Substitutions in a nanobody directed at a probable small nuclear ribonucleoprotein G

This site on a eukaryotic probable small nuclear ribonucleoprotein G posed a problem of mixed chemistry. Its strands carried nonpolar side chains close to charged and polar ones, so a binder had to cover greasy surface without burying polar groups unpartnered. Every structure and binding outcome described here was computed, and none was measured.

Target sequence: MTFGKQADPDLTKLLDKKLAIKLNGNRTVHGILRGFDTFMNIALKDTVEVVSPTEKYEIGMVIIRGNSILLMEPLESMAYVPKTE

Starting nanobody: QVQLVESVGGLVQPGDSLRLSCAASGPIDSLLAVAWFRQVPGKEREFVSHIFSIGVTDYADSVEGRFTISRDSAKRTVYLQMNTLAPEDTAAYYCAAAAESDYFGDFEKGYASWGQGTLVTVSS

In silico complex, binder last:
Amino acid sequence: MTFGKQADPDLTKLLDKKLAIKLNGNRTVHGILRGFDTFMNIALKDTVEVVSPTEKYEIGMVIIRGNSILLMEPLESMAYVPKTE
Amino acid sequence: QVQLVESVGGLVQPGDSLRLSCAASGPIDSLLAVAWFRQVPGKEREFVSHIFSIGVTDYADSVEGRFTISRDSAKRTVYLQMNTLAPEDTAAYYCAAAAESDYFGDFEKGYASWGQGTLVTVSS
């Protein structure tokens, strides 16, 4: 369950990461996070709207209204920082 | 509904610079996106540049490196600085602002307010 009422400090950690964004109305977009504000408005680049696994549309760079976002999650594996043992 | 007014364009020579302005009737910080589009007669309107409320900008490949979009919130104005102009930049330039869609971008869909357009002609 997401809490959509405050800026998430983790958004800074998600800059330049590819995200999946679920929007109101069962819409899904994937894109690289380029910026955000305290209202959770976010800018994505190289954005693709995913209608189905086989129907996708490139929509370029977009800004998404924060109050339309239901869920966001990273699509890329997090890089491991090697630990010195 | 915000009203947008572009500055007067002009006739310039290749290599010249020109700055367009787009004055808004209301505060521009509440507009999620303000963009410039252009149209050559007989062609579809094409994206030039946008600036989002969060300060993120983008440019069409054909103008990147030559054009710069900026805003002055106190003057309620968005600018397009056009450097190193070439004949292919000849077009009617339109300022547009987004208001109510879930997302906005390089496509003119979702831009609810448009200026009247201003002609920029680059000739030799």

Residues were numbered sequentially along each chain, rather than by an antibody scheme. The nanobody initially met the target through its three binding loops, CDR1, CDR2 and CDR3. Each candidate was made from the best design so far and compared with it.

(1) With valine in place of Ile54 in CDR2 and tyrosine in place of Asp106 in CDR3, predicted binding was better than that of the starting design, and both substitutions were carried forward. Val54 kept target Gly35, Phe36, Asp37 and Ile63 as neighbours, exchanging Ala43 for Asn41. Tyr106 rested against target Gly60, which the aspartate had only grazed. A ring may suit that uncharged surface, but neither substitution was tested alone.

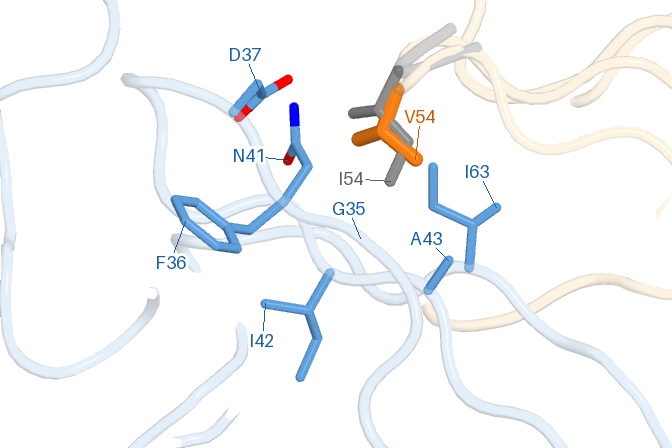
Valine in place of Ile54 near target Gly35, Phe36, Asp37 and Ile63, with the old side chain gray, the new one orange and target residues blue. Dashes in these pictures mark polar contacts in a single prediction; only those that persist from model to model count as bonds in the text.

(2) The binder bearing isoleucine in place of Ser101 in CDR3 was predicted to hold the target less well, and was set aside. Ser101 had made a backbone-mediated hydrogen bond with target Arg65, whereas isoleucine only brushed that residue. Losing the bond may have mattered in this version of the loop.

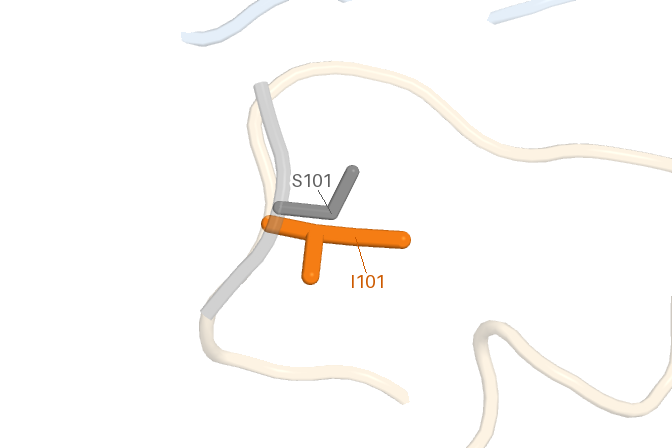
Isoleucine in place of Ser101, with no target residue near enough to draw.

(3) Isoleucine in place of Tyr103 in CDR3 reduced computed engagement and was not kept. Tyrosine had lain against target Leu23, Ile59, Val62 and Ile64 and hydrogen-bonded to Glu49. Isoleucine, shorter and without a hydroxyl, retained only Leu23 and Val62. It apparently covered too little of the nonpolar patch in this setting, although binder Tyr106 gained contact with target Met61.

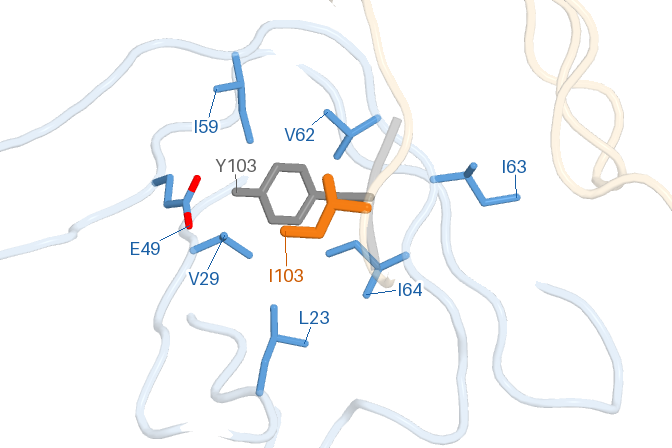
Isoleucine in place of Tyr103 among target Leu23, Glu49, Ile59, Val62 and Ile64.

(4) Given glutamine in place of Val56 in CDR2, the binder was expected to bind worse, so valine stayed. Glutamine hydrogen-bonded to the backbone of target Arg34 and kept Ala43 but lost Met61, while binder Leu32 lost target Asn41. The polar bond probably did not repay the lost nonpolar contact.

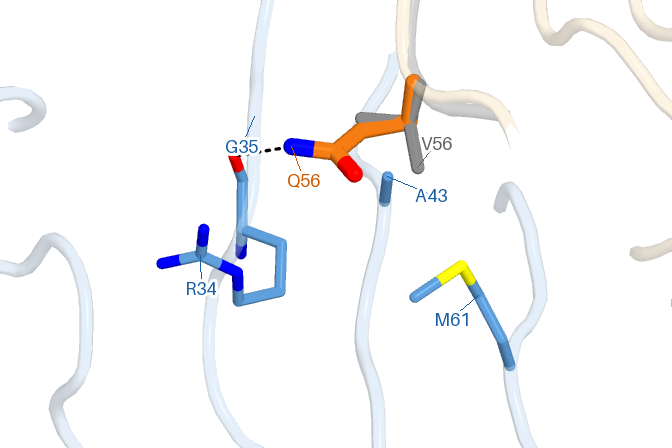
Glutamine in place of Val56 beside target Arg34, Ala43 and Met61.

(5) When phenylalanine was introduced in place of His50 in CDR2, predicted binding declined sharply, and the candidate was dropped. His50 had sat against target Met61, but the variant could not be placed reliably on the target. The position may need a smaller or more polar ring, though no new contacts were available to show this.

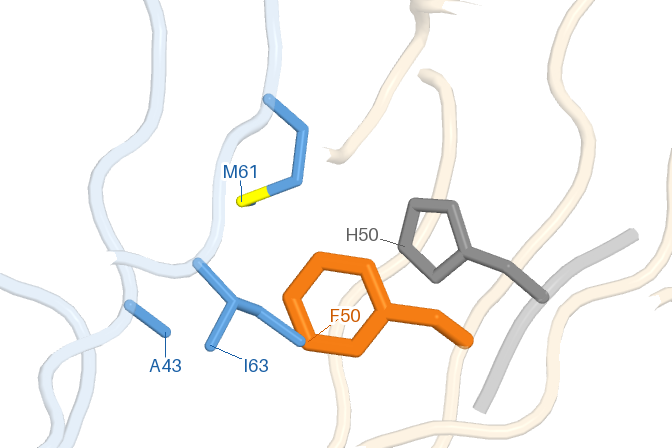
Phenylalanine in place of His50 near target Ala43, Met61 and Ile63.

(6) Leucine in place of Phe52 in CDR2 was strongly unfavorable for modelled binding and was discarded. The phenyl ring had spanned target Ala43, Met61, Val62 and Ile63, and with leucine no dependable binding arrangement emerged. Since both side chains are nonpolar, the breadth and flatness of the ring probably mattered.

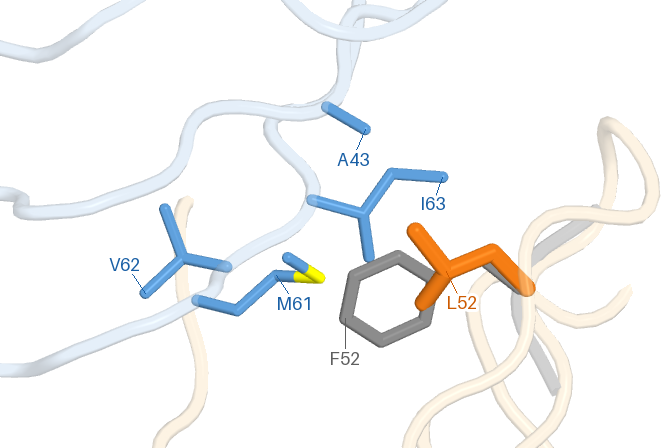
Leucine in place of Phe52, overlaid on the earlier design's pose, with target Ala43, Met61, Val62 and Ile63.

(7) After aspartate in place of Leu32 in CDR1 and serine in place of Phe107 in CDR3, predicted binding was worse, and neither was retained. Asp32 formed a salt bridge with target Arg65 but gave up leucine's contacts with Asn41 and Ile63. Ser107 lost target Ile59, and binder Ala99 lost its hydrogen bond to Arg65. The new charge pair apparently could not offset the combined losses.

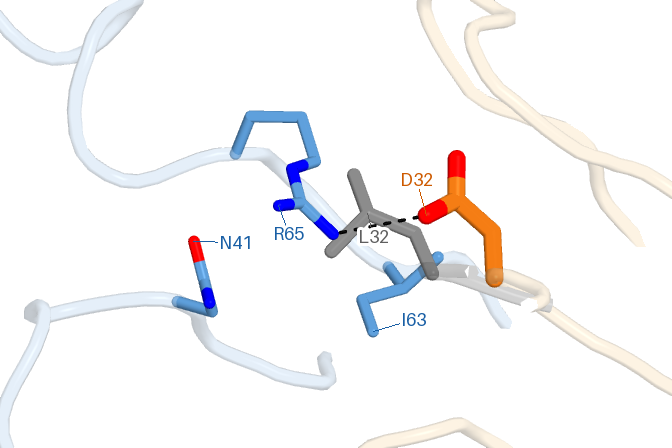
Aspartate in place of Leu32 beside target Asn41, Ile63 and Arg65.

(8) The binder bearing valine in place of Phe104 in CDR3 was predicted to hold the target far better, and became the best design so far. Backbone hydrogen bonding to target Ile63 persisted without the ring's contact. Binder Tyr106 gained target Met61, while binder Ala99 and Phe107 lost their interactions with Arg65 and Ile59. These contacts did not explain so large a gain, although valine's preference for extended backbones may have supported the pairing.

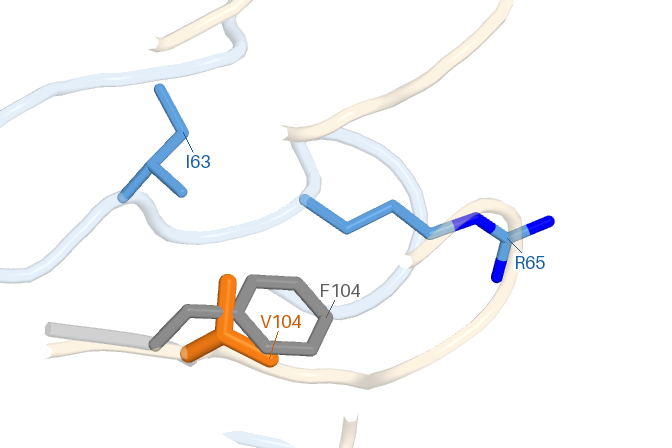
Valine in place of Phe104 beside target Ile63 and Arg65.

(9) Glutamine in place of Leu32 together with methionine in place of Phe52 greatly reduced computed engagement, and both were rejected. The original residues had each touched target Ile63, and the variant's position was uncertain. The result resembled the earlier removal of the ring at 52, but glutamine could also have contributed.

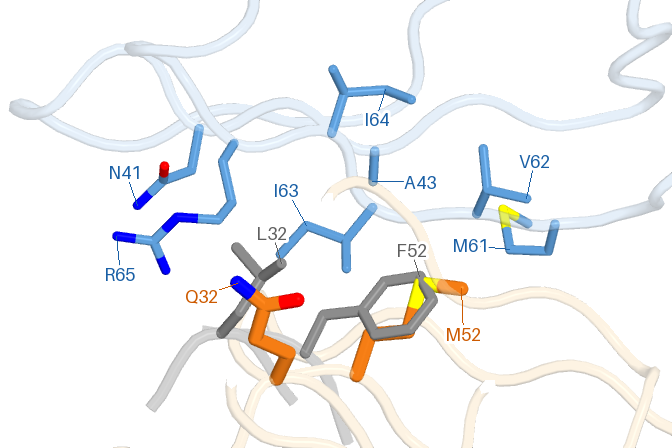
Glutamine in place of Leu32 and methionine in place of Phe52 near target Asn41, Met61, Ile63 and Arg65.

(10) Given tyrosine in place of both Leu32 and Phe52, and glycine in place of both Ala99 and Tyr106, the binder was expected to bind worse and was not kept. Tyr52 preserved the phenylalanine's contacts and added a hydrogen bond to the backbone of target Met61. However, Tyr32 lost target Asn41, and Gly106 gave up Gly60 and scarcely reached Met61. Position 99 remained marginal to the interface. The losses may have outweighed the gains, which included a hydrogen bond from binder Ser53 to target Asp37.

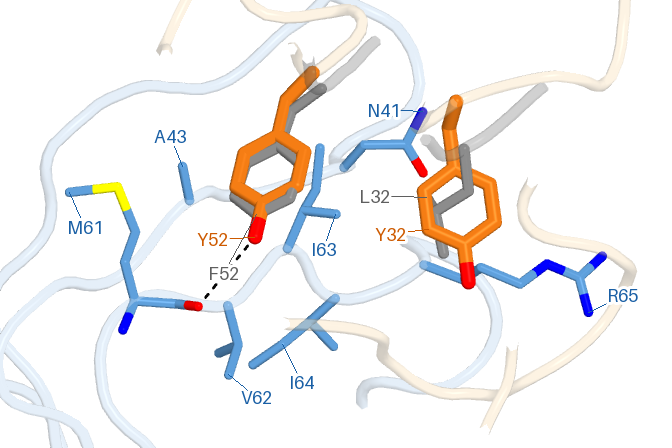
Tyrosine in place of both Leu32 and Phe52 near target Ala43, Met61, Ile63 and Arg65.

(11) When tyrosine in place of Phe52, lysine in place of Ser53, glycine in place of Tyr103 and serine in place of Tyr106 were introduced, predicted binding fell steeply, and all were dropped. No credible complex was obtained. Removing the CDR3 rings that had covered target Leu23, Val62 and Met61 was a plausible cause, as was crowding by lysine near target Asp37 and Asn41.

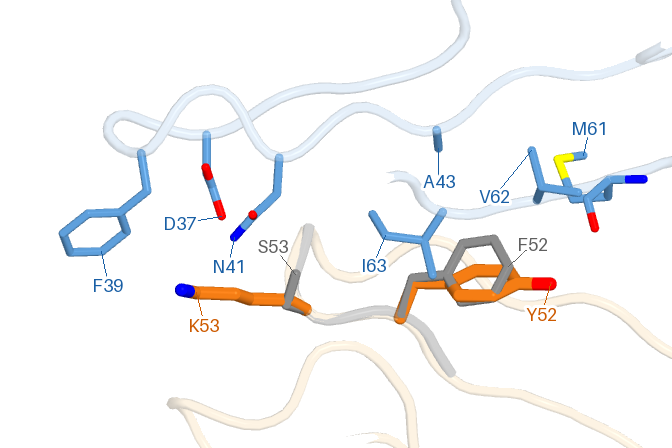
Tyrosine in place of Phe52 and lysine in place of Ser53, overlaid on the earlier design's pose, near target Asp37, Asn41 and Met61.

(12) Phenylalanine in place of Val54, isoleucine in place of Val56, phenylalanine in place of Val104 and aspartate in place of Tyr106 were together strongly unfavorable for modelled binding, and were discarded. The binder's placement became unreliable. Positions 104 and 106 had merely regained their starting residues, undoing earlier changes, so added bulk in CDR2 near target Gly35 and Ala43 may have compounded the loss.

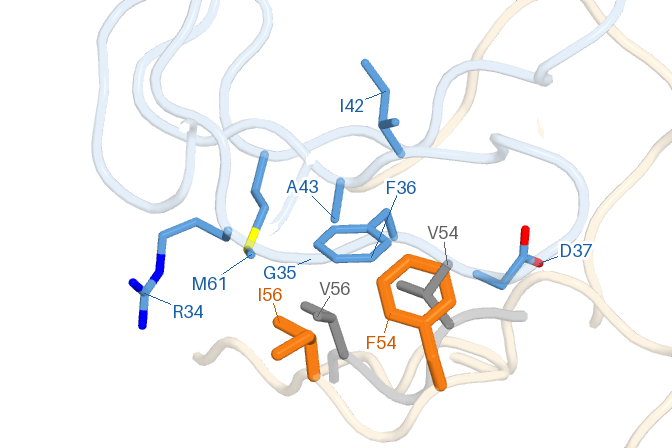
Phenylalanine in place of Val54 and isoleucine in place of Val56 near target Gly35, Phe36, Ala43 and Met61.

(13) With isoleucine in place of Tyr103 and serine in place of Glu108, predicted binding was on par with that of the best design so far, which remained unchanged. Ile103 touched target Val62 and Ile64 but lost Leu23, Ile59 and Glu49, while binder Asp58 gained target Met61. Neither residue at 108 engaged the target consistently. The contrast with candidate 3 suggested that the cost of isoleucine depended on the surrounding loop.

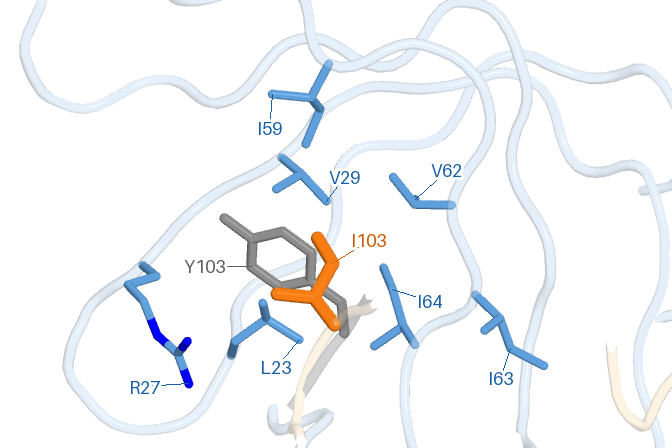
Isoleucine in place of Tyr103 near target Leu23, Ile59, Val62 and Ile64.

(14) The binder bearing isoleucine in place of Ser101 and threonine in place of Gly105 was predicted to hold the target far worse, and was set aside. Position 101 only skimmed target Arg65 before and after. Thr105 met target Val62 and hydrogen-bonded to the backbone of Ile59 and Met61, but binder Tyr103 lost Ile59 and binder Tyr106 lost Met61. Threonine may have displaced these neighbouring rings.

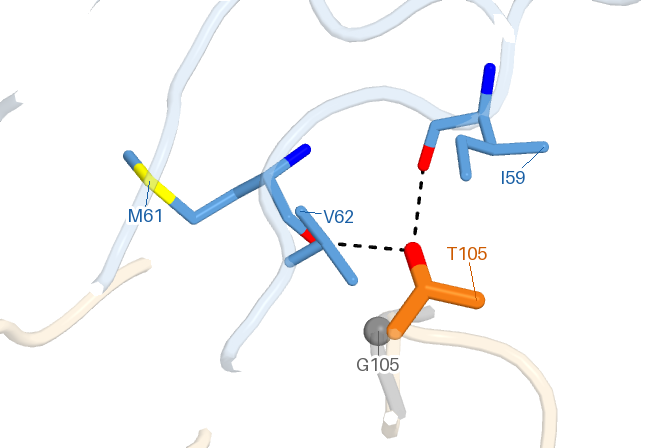
Threonine in place of Gly105 beside target Ile59, Met61 and Val62.

(15) Isoleucine in place of both Ser101 and Tyr103, threonine in place of Gly105 and serine in place of Phe107 improved computed engagement, and all were carried forward. Ile103 contacted target Leu23, Val62 and Ile64, and Thr105 lay against Val62. Positions 101 and 107 made little or no contact. Binder Val104 gained side-chain contact with target Ile63 and binder Asp58 met Met61, although the Glu49 hydrogen bond and binder Asp102's salt bridge to target Arg27 disappeared. Only positions 103 and 107 differed from candidate 14, suggesting that smaller residues at one or both let the loop accommodate the other substitutions.

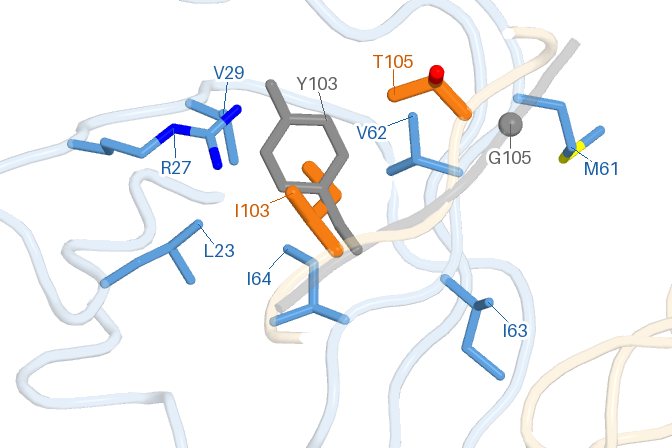
Isoleucine in place of Tyr103 and threonine in place of Gly105 near target Leu23, Met61, Val62 and Ile64.

(16) Given isoleucine in place of Asp102 and tyrosine in place of Val104, the binder was expected to bind far worse and was rejected. Asp102 had hydrogen-bonded to target Ser68 and the Arg65 backbone, and Val104 to the Ile63 backbone. These bonds vanished as Ile102 moved to Ile63 and Tyr104 to Ile59, and binder Ile103 left target Leu23 and Ile64. The loop appeared to have slipped out of register with the target strand.

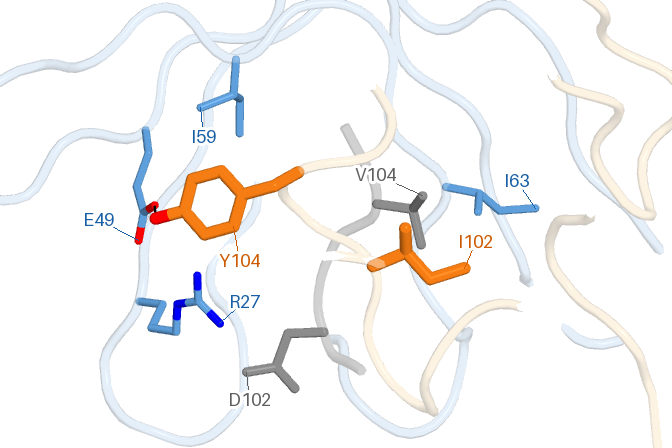
Isoleucine in place of Asp102 and tyrosine in place of Val104, with the old binder overlaid on the new pose, near target Arg27, Ile59 and Ile63.

(17) When asparagine was introduced in place of Gly110 in CDR3, predicted binding improved, and the substitution was kept. Neither residue made lasting contact with the target, so the interface offered no explanation. An indirect effect on loop shape was possible.

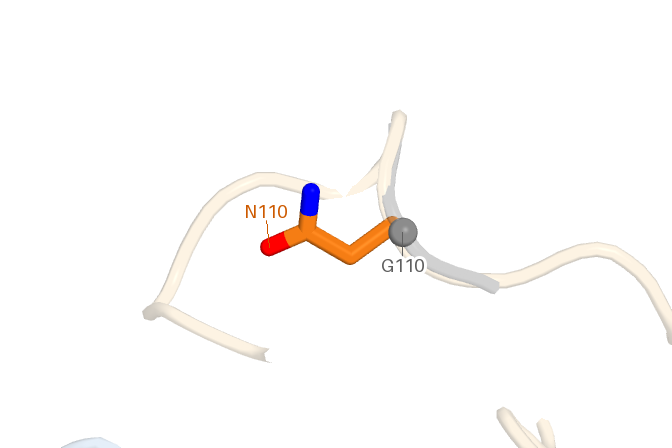
Asparagine in place of Gly110, with no target residue near enough to draw.

Candidate 17 was the best design overall, with a confidently modelled interface and predicted binding far better than at the start. It carried Val54, Ile101, Ile103, Val104, Thr105, Tyr106, Ser107 and Asn110.

Final nanobody: QVQLVESVGGLVQPGDSLRLSCAASGPIDSLLAVAWFRQVPGKEREFVSHIFSVGVTDYADSVEGRFTISRDSAKRTVYLQMNTLAPEDTAAYYCAAAAEIDIVTYSEKNYASWGQGTLVTVSS

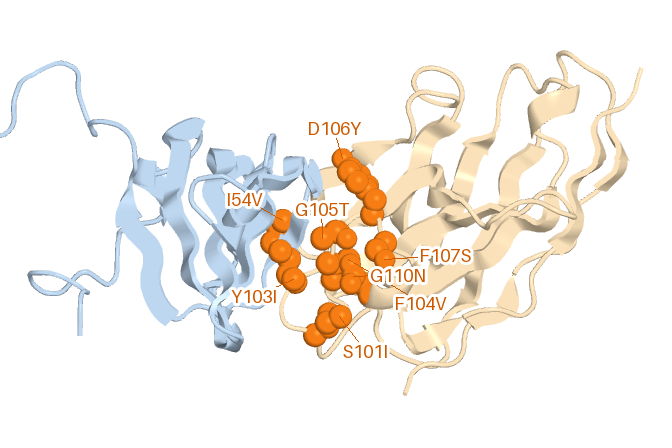
The whole final complex, with the target pale blue, the binder pale orange and side chains that differ from the start as orange spheres.

The predictions favored a binder that covered target Met61, Val62 and Ile63 with mostly nonpolar side chains and paired its backbone with Ile63 and Arg65. In CDR1 and CDR2, this meant leucine at 32, histidine at 50, an aromatic ring at 52 and compact nonpolar residues at 54 and 56. In CDR3, it meant Asp102 bonding to target Ser68, a nonpolar group at 103 against target Leu23, Val62 and Ile64, valine at 104 and tyrosine at 106 over target Gly60 and Met61. Ile101, Ile103, Thr105 and Ser107 were favored only as a set. The predictions argued against removing the ring at 52, putting phenylalanine at 50 or a bulky ring at 104, and trading nonpolar coverage for an isolated hydrogen bond or salt bridge.